User: An aspartate sits in a loop beside a hydrophobic helix on this target, a DUF5615 domain-containing protein from Bacteroidota. The binder is an antibody Fv.

Target: MIALLFDENIHNGIIRAIRLRNPEIDILRVQDTLLKGKPDEAVLEYALQNRRVLITHDLNSIPPLLTHMHSQGKEHHGVVFVPTSLPIGQVIDDLILFAITGEPEDLKNQALYLPL

Starting binder: VH: QVQLVQSGAEVKKPGSSVKVSCKASGGSISNFMVSWVRQAPGQGLEWMGWIFDKVGITNYAQKFQGRVIITADESSNTAYMELNSLKSEDTAVYYCAKESLTRYKGLNLVFIFYMDIWGQGTMVTVSS VL: DIVLTQTPLSLPVSLGDQASISCRSSQSSLQIGLILQFHWYLQKPGQSPKLLIYKVSDRASGVPDRFSGSGSGTDFTLKISRVEAEDLGVYFCSQVGSRFTYTFGAGTKLELK

In silico complex, binder last:
Amino acid sequence: MIALLFDENIHNGIIRAIRLRNPEIDILRVQDTLLKGKPDEAVLEYALQNRRVLITHDLNSIPPLLTHMHSQGKEHHGVVFVPTSLPIGQVIDDLILFAITGEPEDLKNQALYLPL
Amino acid sequence: QVQLVQSGAEVKKPGSSVKVSCKASGGSISNFMVSWVRQAPGQGLEWMGWIFDKVGITNYAQKFQGRVIITADESSNTAYMELNSLKSEDTAVYYCAKESLTRYKGLNLVFIFYMDIWGQGTMVTVSS
Amino acid sequence: DIVLTQTPLSLPVSLGDQASISCRSSQSSLQIGLILQFHWYLQKPGQSPKLLIYKVSDRASGVPDRFSGSGSGTDFTLKISRVEAEDLGVYFCSQVGSRFTYTFGAGTKLELK
């Protein structure tokens, strides 16, 4: 089972729906940590240290950051990219499926784009 | 080793419903996706839908949307497929199948699903 | 929705022949994740379908190495190097699409001449 870290831009309705359907999924929001307002690299470093996969809408700035980190030999614990055009019900279903079926290290240094 | 055992053959009248059962042994029905596939006499395979009970998701083929209900009961370790408003063209063998997951780790992680364990099939005959 | 076109629909053989079955997908994406959702199933007479090849080319447990699968873009091929009597039956290609929906080809009946 994969522990999730939700970026500040993810709708709280998604998080609430996951918690209601599958309360066993370990969920943390960036806004509920000391990372609130911090740069994406700091968020990714925290996620690595805490073995969490980052869930984000930021398909523009995070992919180049991951490439840059890789060139410097820096690691991350994985990122799931959620297109804003995806219906909310499908996002909820895909994230639950990912978290329940995945292994903690599955997405280390890798990315996953929804839909699954 | 997971095994799937289905309920016996049924004869139904047009306009009625059928509910086929699929009992698992050697694993919990809630821990894997269960697909339903039908085959009319002398015809090919037609996917109807799947359920992943632990995740709480069902998905139906567009052709069957609104007529098929797929459920699972963890306490009896059994999945069910109910097909409503039966017509003669619904005469077929109905299979349940366990799906398996494998992972491909290239530039991105990809989940690959396939049906690796099949039930014995249930003949449903719809005739007036 | 994906459409799979199998050819031929009937393949008469003699035992010991090579056999080749083609499947073409309407899915035009060249993404590896979509290509790898391609599988083959065998249904022997009077039996349920069984997984034969998954992930384009990987043999299922207990499948002899005379079976091989390959794929390029939208074109997928199953080959049998030397047909045996136990190989007779109907071969179905399959591809998994968005939201893990399944499509099957119409089937190819491998039968004796």

How do they meet?

Model: All structures and binding effects here are model predictions, untested in the lab. HC and LC mark the binder's heavy and light chains, each numbered sequentially, and unprefixed residues are the target's. That aspartate, D106, forms salt bridges with HC R103 and HC K105 in CDR-H3. CDR-H2 covers the helix around L97 and I100, while CDR-L3 reaches Q90, L97 and L116. Each trial is compared with the reference, the best design so far.

User: The first trial is HC V55Q + HC K105N. The valine packs against I96, L97 and I100, with a backbone hydrogen bond to R21, and the lysine pairs with D106. What happens?

Model: Predicted affinity falls sharply, and no reliable pose emerges. A longer, polar side chain may fit badly against the helix, and asparagine cannot form the salt bridge, but the two effects can't be separated.

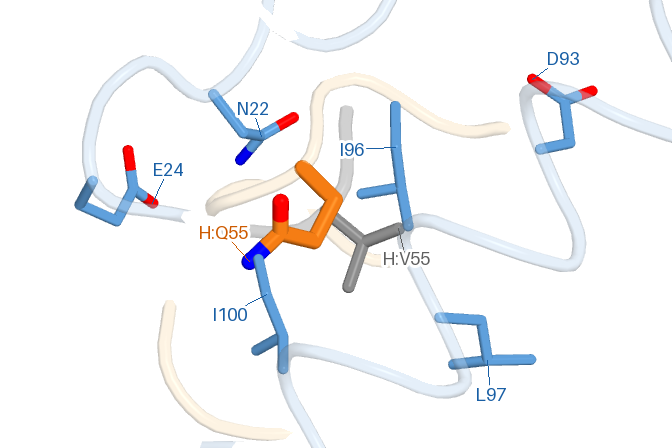
HC V55Q, overlaid on the earlier pose near I96, L97 and I100, with the old side chain gray, the new one orange and target residues blue. Only one of the repeated predictions is pictured each time, with dashes for its possible hydrogen bonds; the text counts only contacts that most of the models share.

User: What about HC V55A alone, shortening that same valine against the helix?

Model: Predicted binding is stronger, and this becomes the reference. Alanine keeps the bond to R21 but gives up the packing. Elsewhere, HC F52 reaches I100, HC N108 meets Y113, and HC L109 forms a backbone-to-backbone hydrogen bond with A111. A smaller residue probably lets the loops settle better.

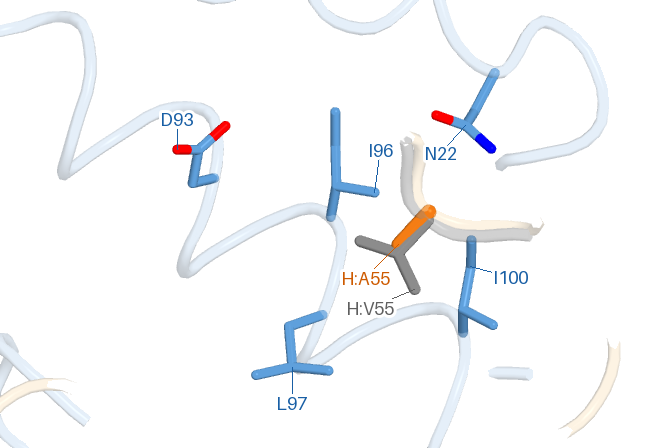
HC V55A beside I96, L97 and I100.

User: How does HC L101R + HC F111W fare? The leucine grazes T101, and the phenylalanine rests on F98.

Model: There is a large fall in predicted affinity. The arginine bonds to the T101 backbone and pairs with D106, while the tryptophan covers F98, T101 and G102. However, HC R103 loses its bond to T101, and HC K105 and HC L109 stop packing on D106. The arginine may be displacing its neighbors.

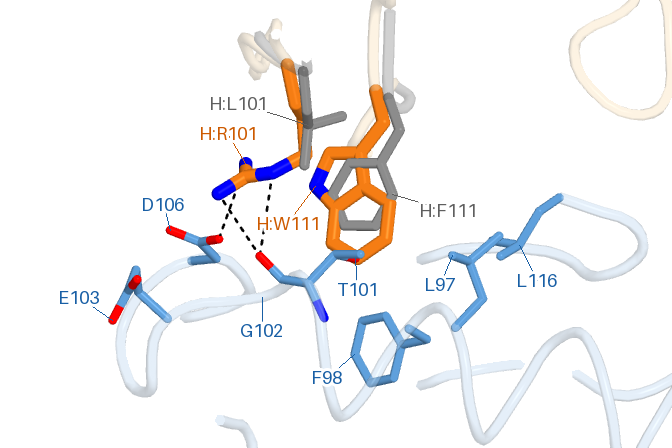
HC L101R + HC F111W near F98, T101, G102 and D106.

User: And HC F111W + LC Q37R? The phenylalanine lies on F98, and the glutamine, in CDR-L1, has no stable contact.

Model: Predicted affinity rises, and both substitutions join the reference. The tryptophan contacts F98, G102, L107 and L112 and hydrogen-bonds to T101. LC R37 bonds to the backbone of L116, the target's last residue, and HC F113 gains L97. Fuller hydrophobic packing or the arginine's reach could be responsible.

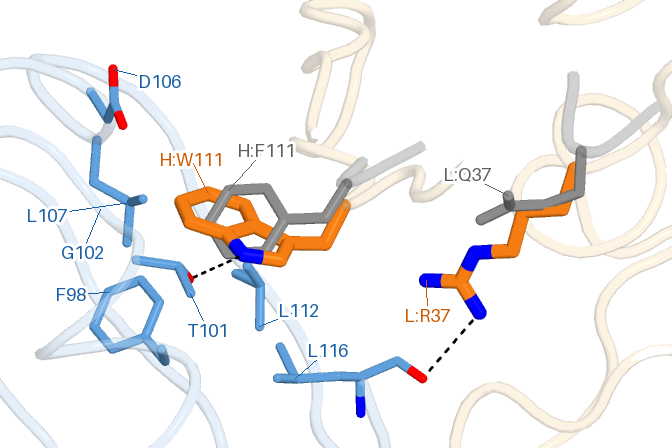
HC F111W + LC Q37R with F98, T101, L107, L112 and L116.

User: Take HC L101R + LC G33P. The leucine now packs on T101, while the glycine has no steady partner.

Model: Predicted binding is much weaker. The arginine again engages T101 and D106, and HC R103 again loses its T101 bond. HC W111 loses its own T101 bond and its L107 contact, though it gains packing on T101 and L116. The proline makes no lasting contact, so any effect of it may come through loop shape.

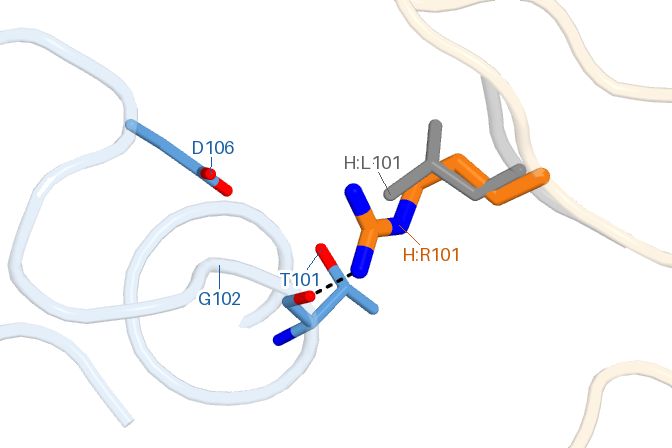
HC L101R next to T101, G102 and D106.

User: What of HC G106A + LC F100M? The glycine brushes Q110, and the phenylalanine lies against L97 and L116.

Model: Predicted affinity is about the same, so the reference stays. Alanine still only brushes Q110, and methionine keeps L97 but not L116. HC W111 picks up L116, perhaps compensating, while several other contacts with T101 are lost.

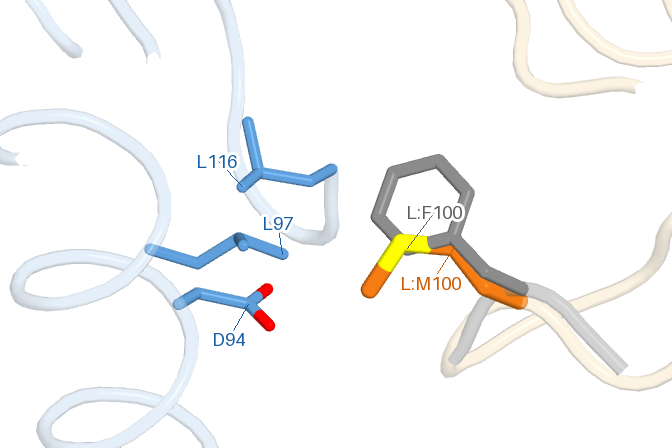
LC F100M near D94, L97 and L116.

User: Suppose HC L101R comes by itself, replacing the leucine on T101.

Model: Predicted affinity falls, which shows this substitution is unfavorable on its own. Its T101 bond and D106 salt bridge return, as do the losses at HC R103 and HC W111. A long, charged side chain probably crowds a spot where leucine fits, and the new salt bridge doesn't make up for it.

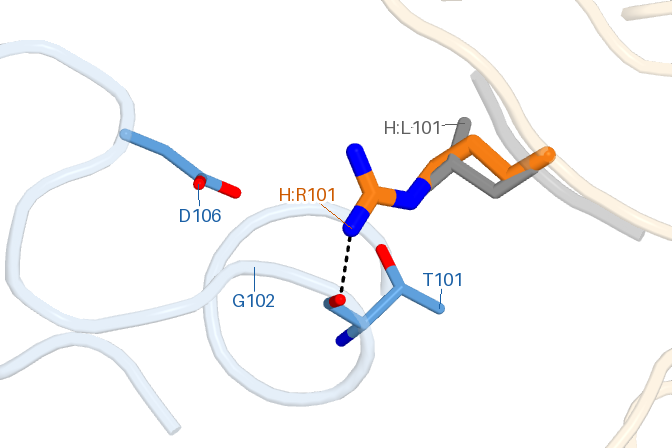
HC L101R with T101, G102 and D106.

User: Consider HC A55S + HC N108D. The alanine's backbone bonds to R21, and the asparagine sits against Y113.

Model: The pair weakens predicted binding. Serine loses the R21 bond and only skims its surroundings, while aspartate leaves Y113. Added polarity may suit neither the hydrophobic helix nor the aromatic ring, though either substitution could account for the fall.

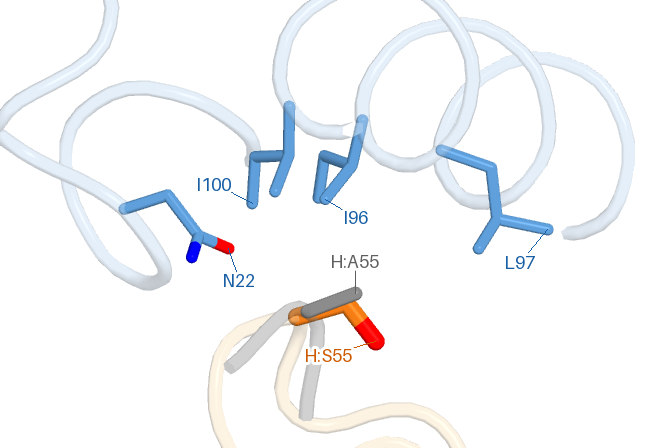
HC A55S near N22, I96, L97 and I100.

User: What does HC W111F + LC G33N do? The tryptophan touches F98, G102, L107 and L112 and bonds to T101, and the glycine has no regular contact.

Model: Little changes in predicted affinity, and neither is kept. Phenylalanine retains only F98, the asparagine finds no partner, and LC R37 lets go of L116. The contacts don't explain this tolerance, which cautions against crediting tryptophan alone for the earlier gain.

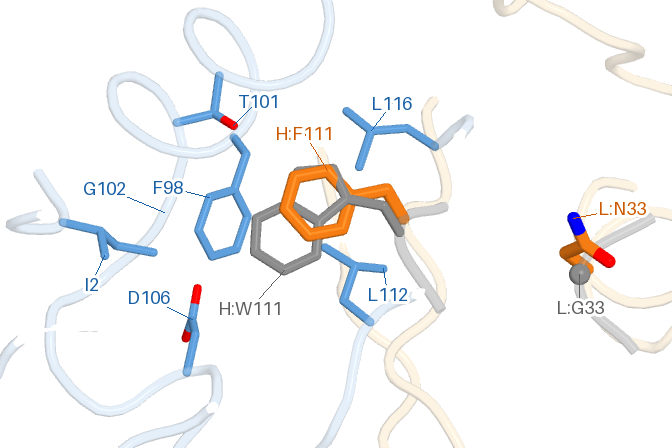
HC W111F + LC G33N with F98, T101, L112 and L116.

User: And HC N31S, in CDR-H1, where the asparagine has no steady hold on the target?

Model: Predicted binding is essentially unchanged, and the reference stands. Serine makes no stable contact either, so the position probably lies outside the interface.

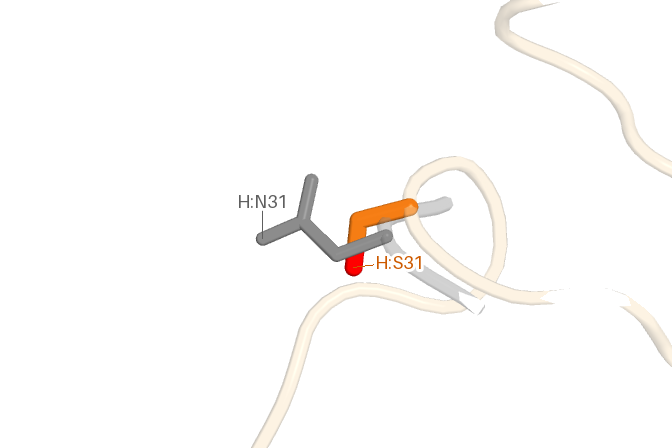
HC N31S, with no target residue near enough to draw.

User: How about HC K105G + LC R37K? By now the lysine only grazes E105, D106 and Q110, while the arginine bonds to the L116 backbone.

Model: Predicted affinity holds level, so these aren't adopted. Glycine just brushes Q110, and LC K37 preserves the L116 bond. HC W111 gains L116, and HC A55 loses its R21 bond. The HC lysine seems to contribute little in this reference, and either basic residue can reach L116.

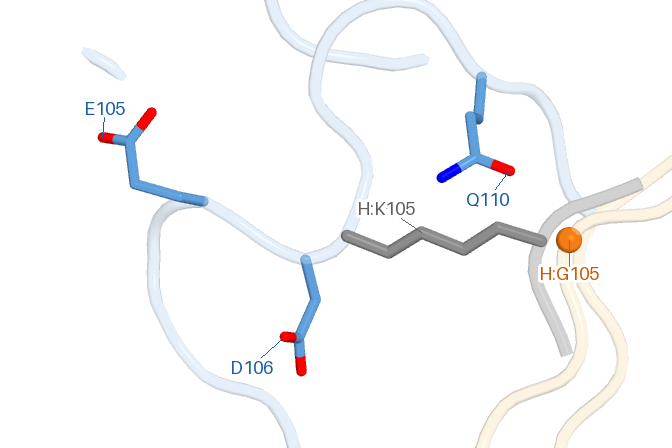
HC K105G near E105, D106 and Q110.

User: What follows from HC I57E + LC F100Y? The isoleucine packs against D93, and the phenylalanine against L97 and L116.

Model: Weaker binding is predicted. Glutamate forms a salt bridge with R21 but sits close to the negative D93. Tyrosine keeps the ring's contacts and adds a bond to the L116 backbone, while HC F113 loses L97 and HC R103 its T101 bond. Repulsion from D93 is a plausible cause, though it isn't isolated.

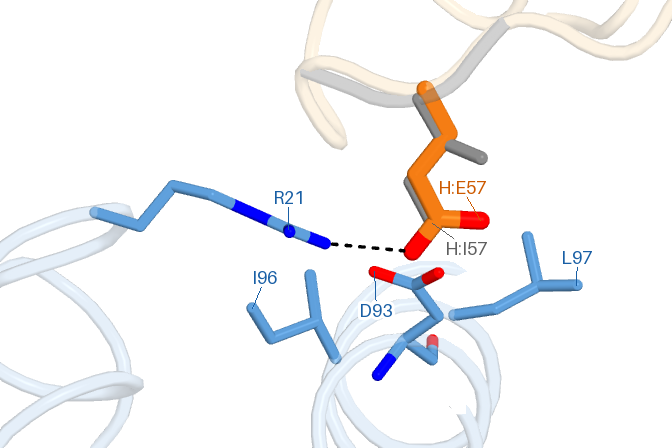
HC I57E among R21, D93, I96 and L97.

User: Take HC N108V + LC F100V, replacing the asparagine on Y113 and the phenylalanine on L97 and L116.

Model: The predictions show no real change in affinity, and the reference remains. HC V108 still packs on Y113, but LC V100 hardly reaches its partners. HC I57 gains I96 and L97, possibly offsetting that and the loss of CDR-H2's bonds to R21 and N22.

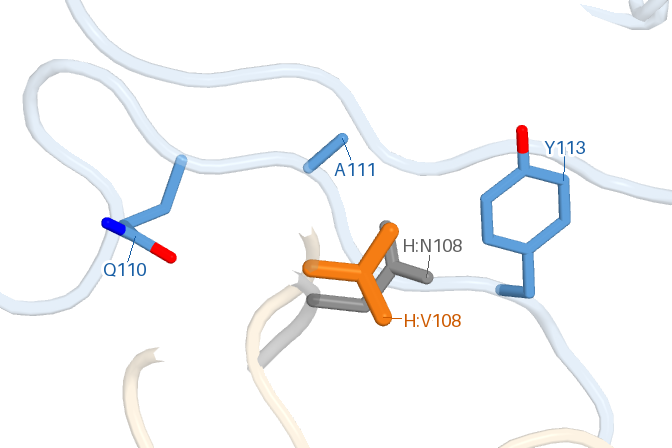
HC N108V beside Q110, A111 and Y113.

User: What about HC L109N + HC W111A? The leucine packs on L107 and L112 and pairs backbones with A111. The tryptophan spans F98, G102, L107 and L112 and bonds to T101.

Model: Predicted binding stays about as strong, so neither carries forward. Alanine loses all the tryptophan's contacts, and HC F113 and LC R37 lose their holds on L97 and L116. Asparagine keeps the leucine's contacts and adds a bond to the D106 backbone. That may compensate, or the large ring may matter less than its contacts suggest.

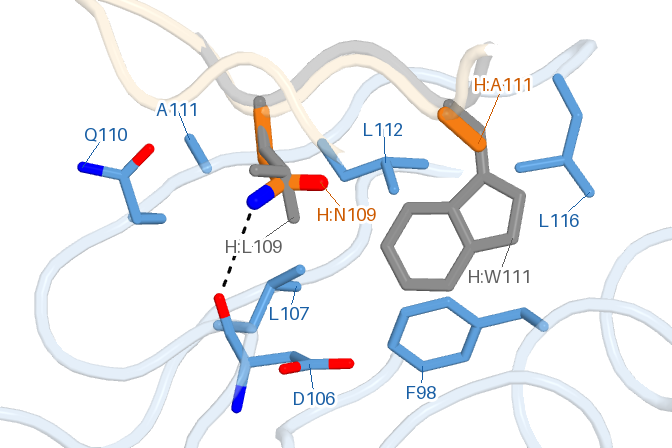
HC L109N + HC W111A near F98, D106, L107, A111 and L112.

User: And HC L109R + LC T101Q? That is the same leucine on L107, L112 and A111, plus a threonine with no steady contact.

Model: Predicted affinity rises, making this the reference. The arginine keeps the leucine's contacts, adds Q110, and engages D106 through packing, a salt bridge and a hydrogen bond to its backbone. HC R103 loses its T101 bond, and HC W111 trades G102 for L116. The glutamine stays clear of the target, so arginine is the likelier contributor, its stem lying on the leucines while its charge meets the aspartate.

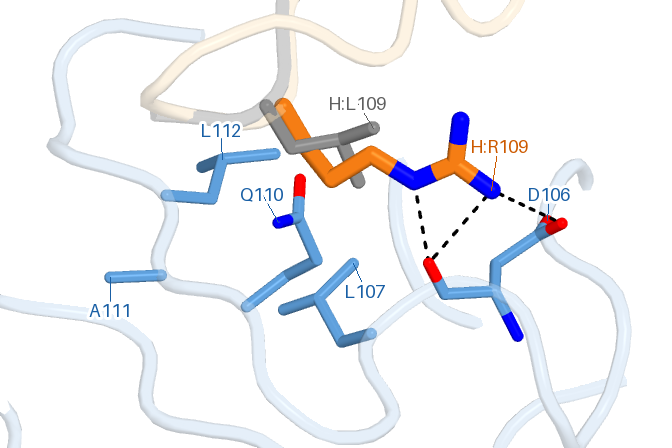
HC L109R with D106, L107, Q110, A111 and L112.

User: Which design is best overall?

Model: The one carrying HC V55A + HC L109R + HC F111W + LC Q37R + LC T101Q. Its predicted binding is much stronger than the starting binder's, and its interface is modelled with confidence.

Final binder: VH: QVQLVQSGAEVKKPGSSVKVSCKASGGSISNFMVSWVRQAPGQGLEWMGWIFDKAGITNYAQKFQGRVIITADESSNTAYMELNSLKSEDTAVYYCAKESLTRYKGLNRVWIFYMDIWGQGTMVTVSS VL: DIVLTQTPLSLPVSLGDQASISCRSSQSSLQIGLILRFHWYLQKPGQSPKLLIYKVSDRASGVPDRFSGSGSGTDFTLKISRVEAEDLGVYFCSQVGSRFQYTFGAGTKLELK

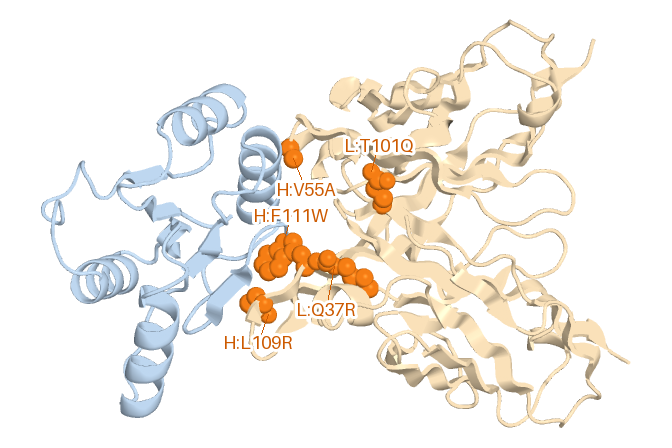
The whole final complex, with the target pale blue, the binder pale orange and side chains that differ from the start as orange spheres.

User: So what does this target want from a binder?

Model: The predictions favor nonpolar cover for L97, F98 and T101, supplied by HC F52, HC L101, HC W111, HC F113 and LC F100. Paired trials tolerate smaller residues at HC 111 and LC 100. Against the helix, HC 55 does best as alanine, the only gain traced to a single substitution.

At D106 they favor well-placed positive charge, from HC R103 and from HC R109, which also packs on L107 and L112 and pairs backbones with A111. A basic residue at LC 37 can reach the L116 backbone, and a neutral one at HC 108 rests on Y113.

They argue against arginine at HC 101, despite its salt bridge. Less certainly, since these come only in pairs, they disfavor polar side chains at HC 55 and acidic ones at HC 57, beside D93, or HC 108, beside Y113.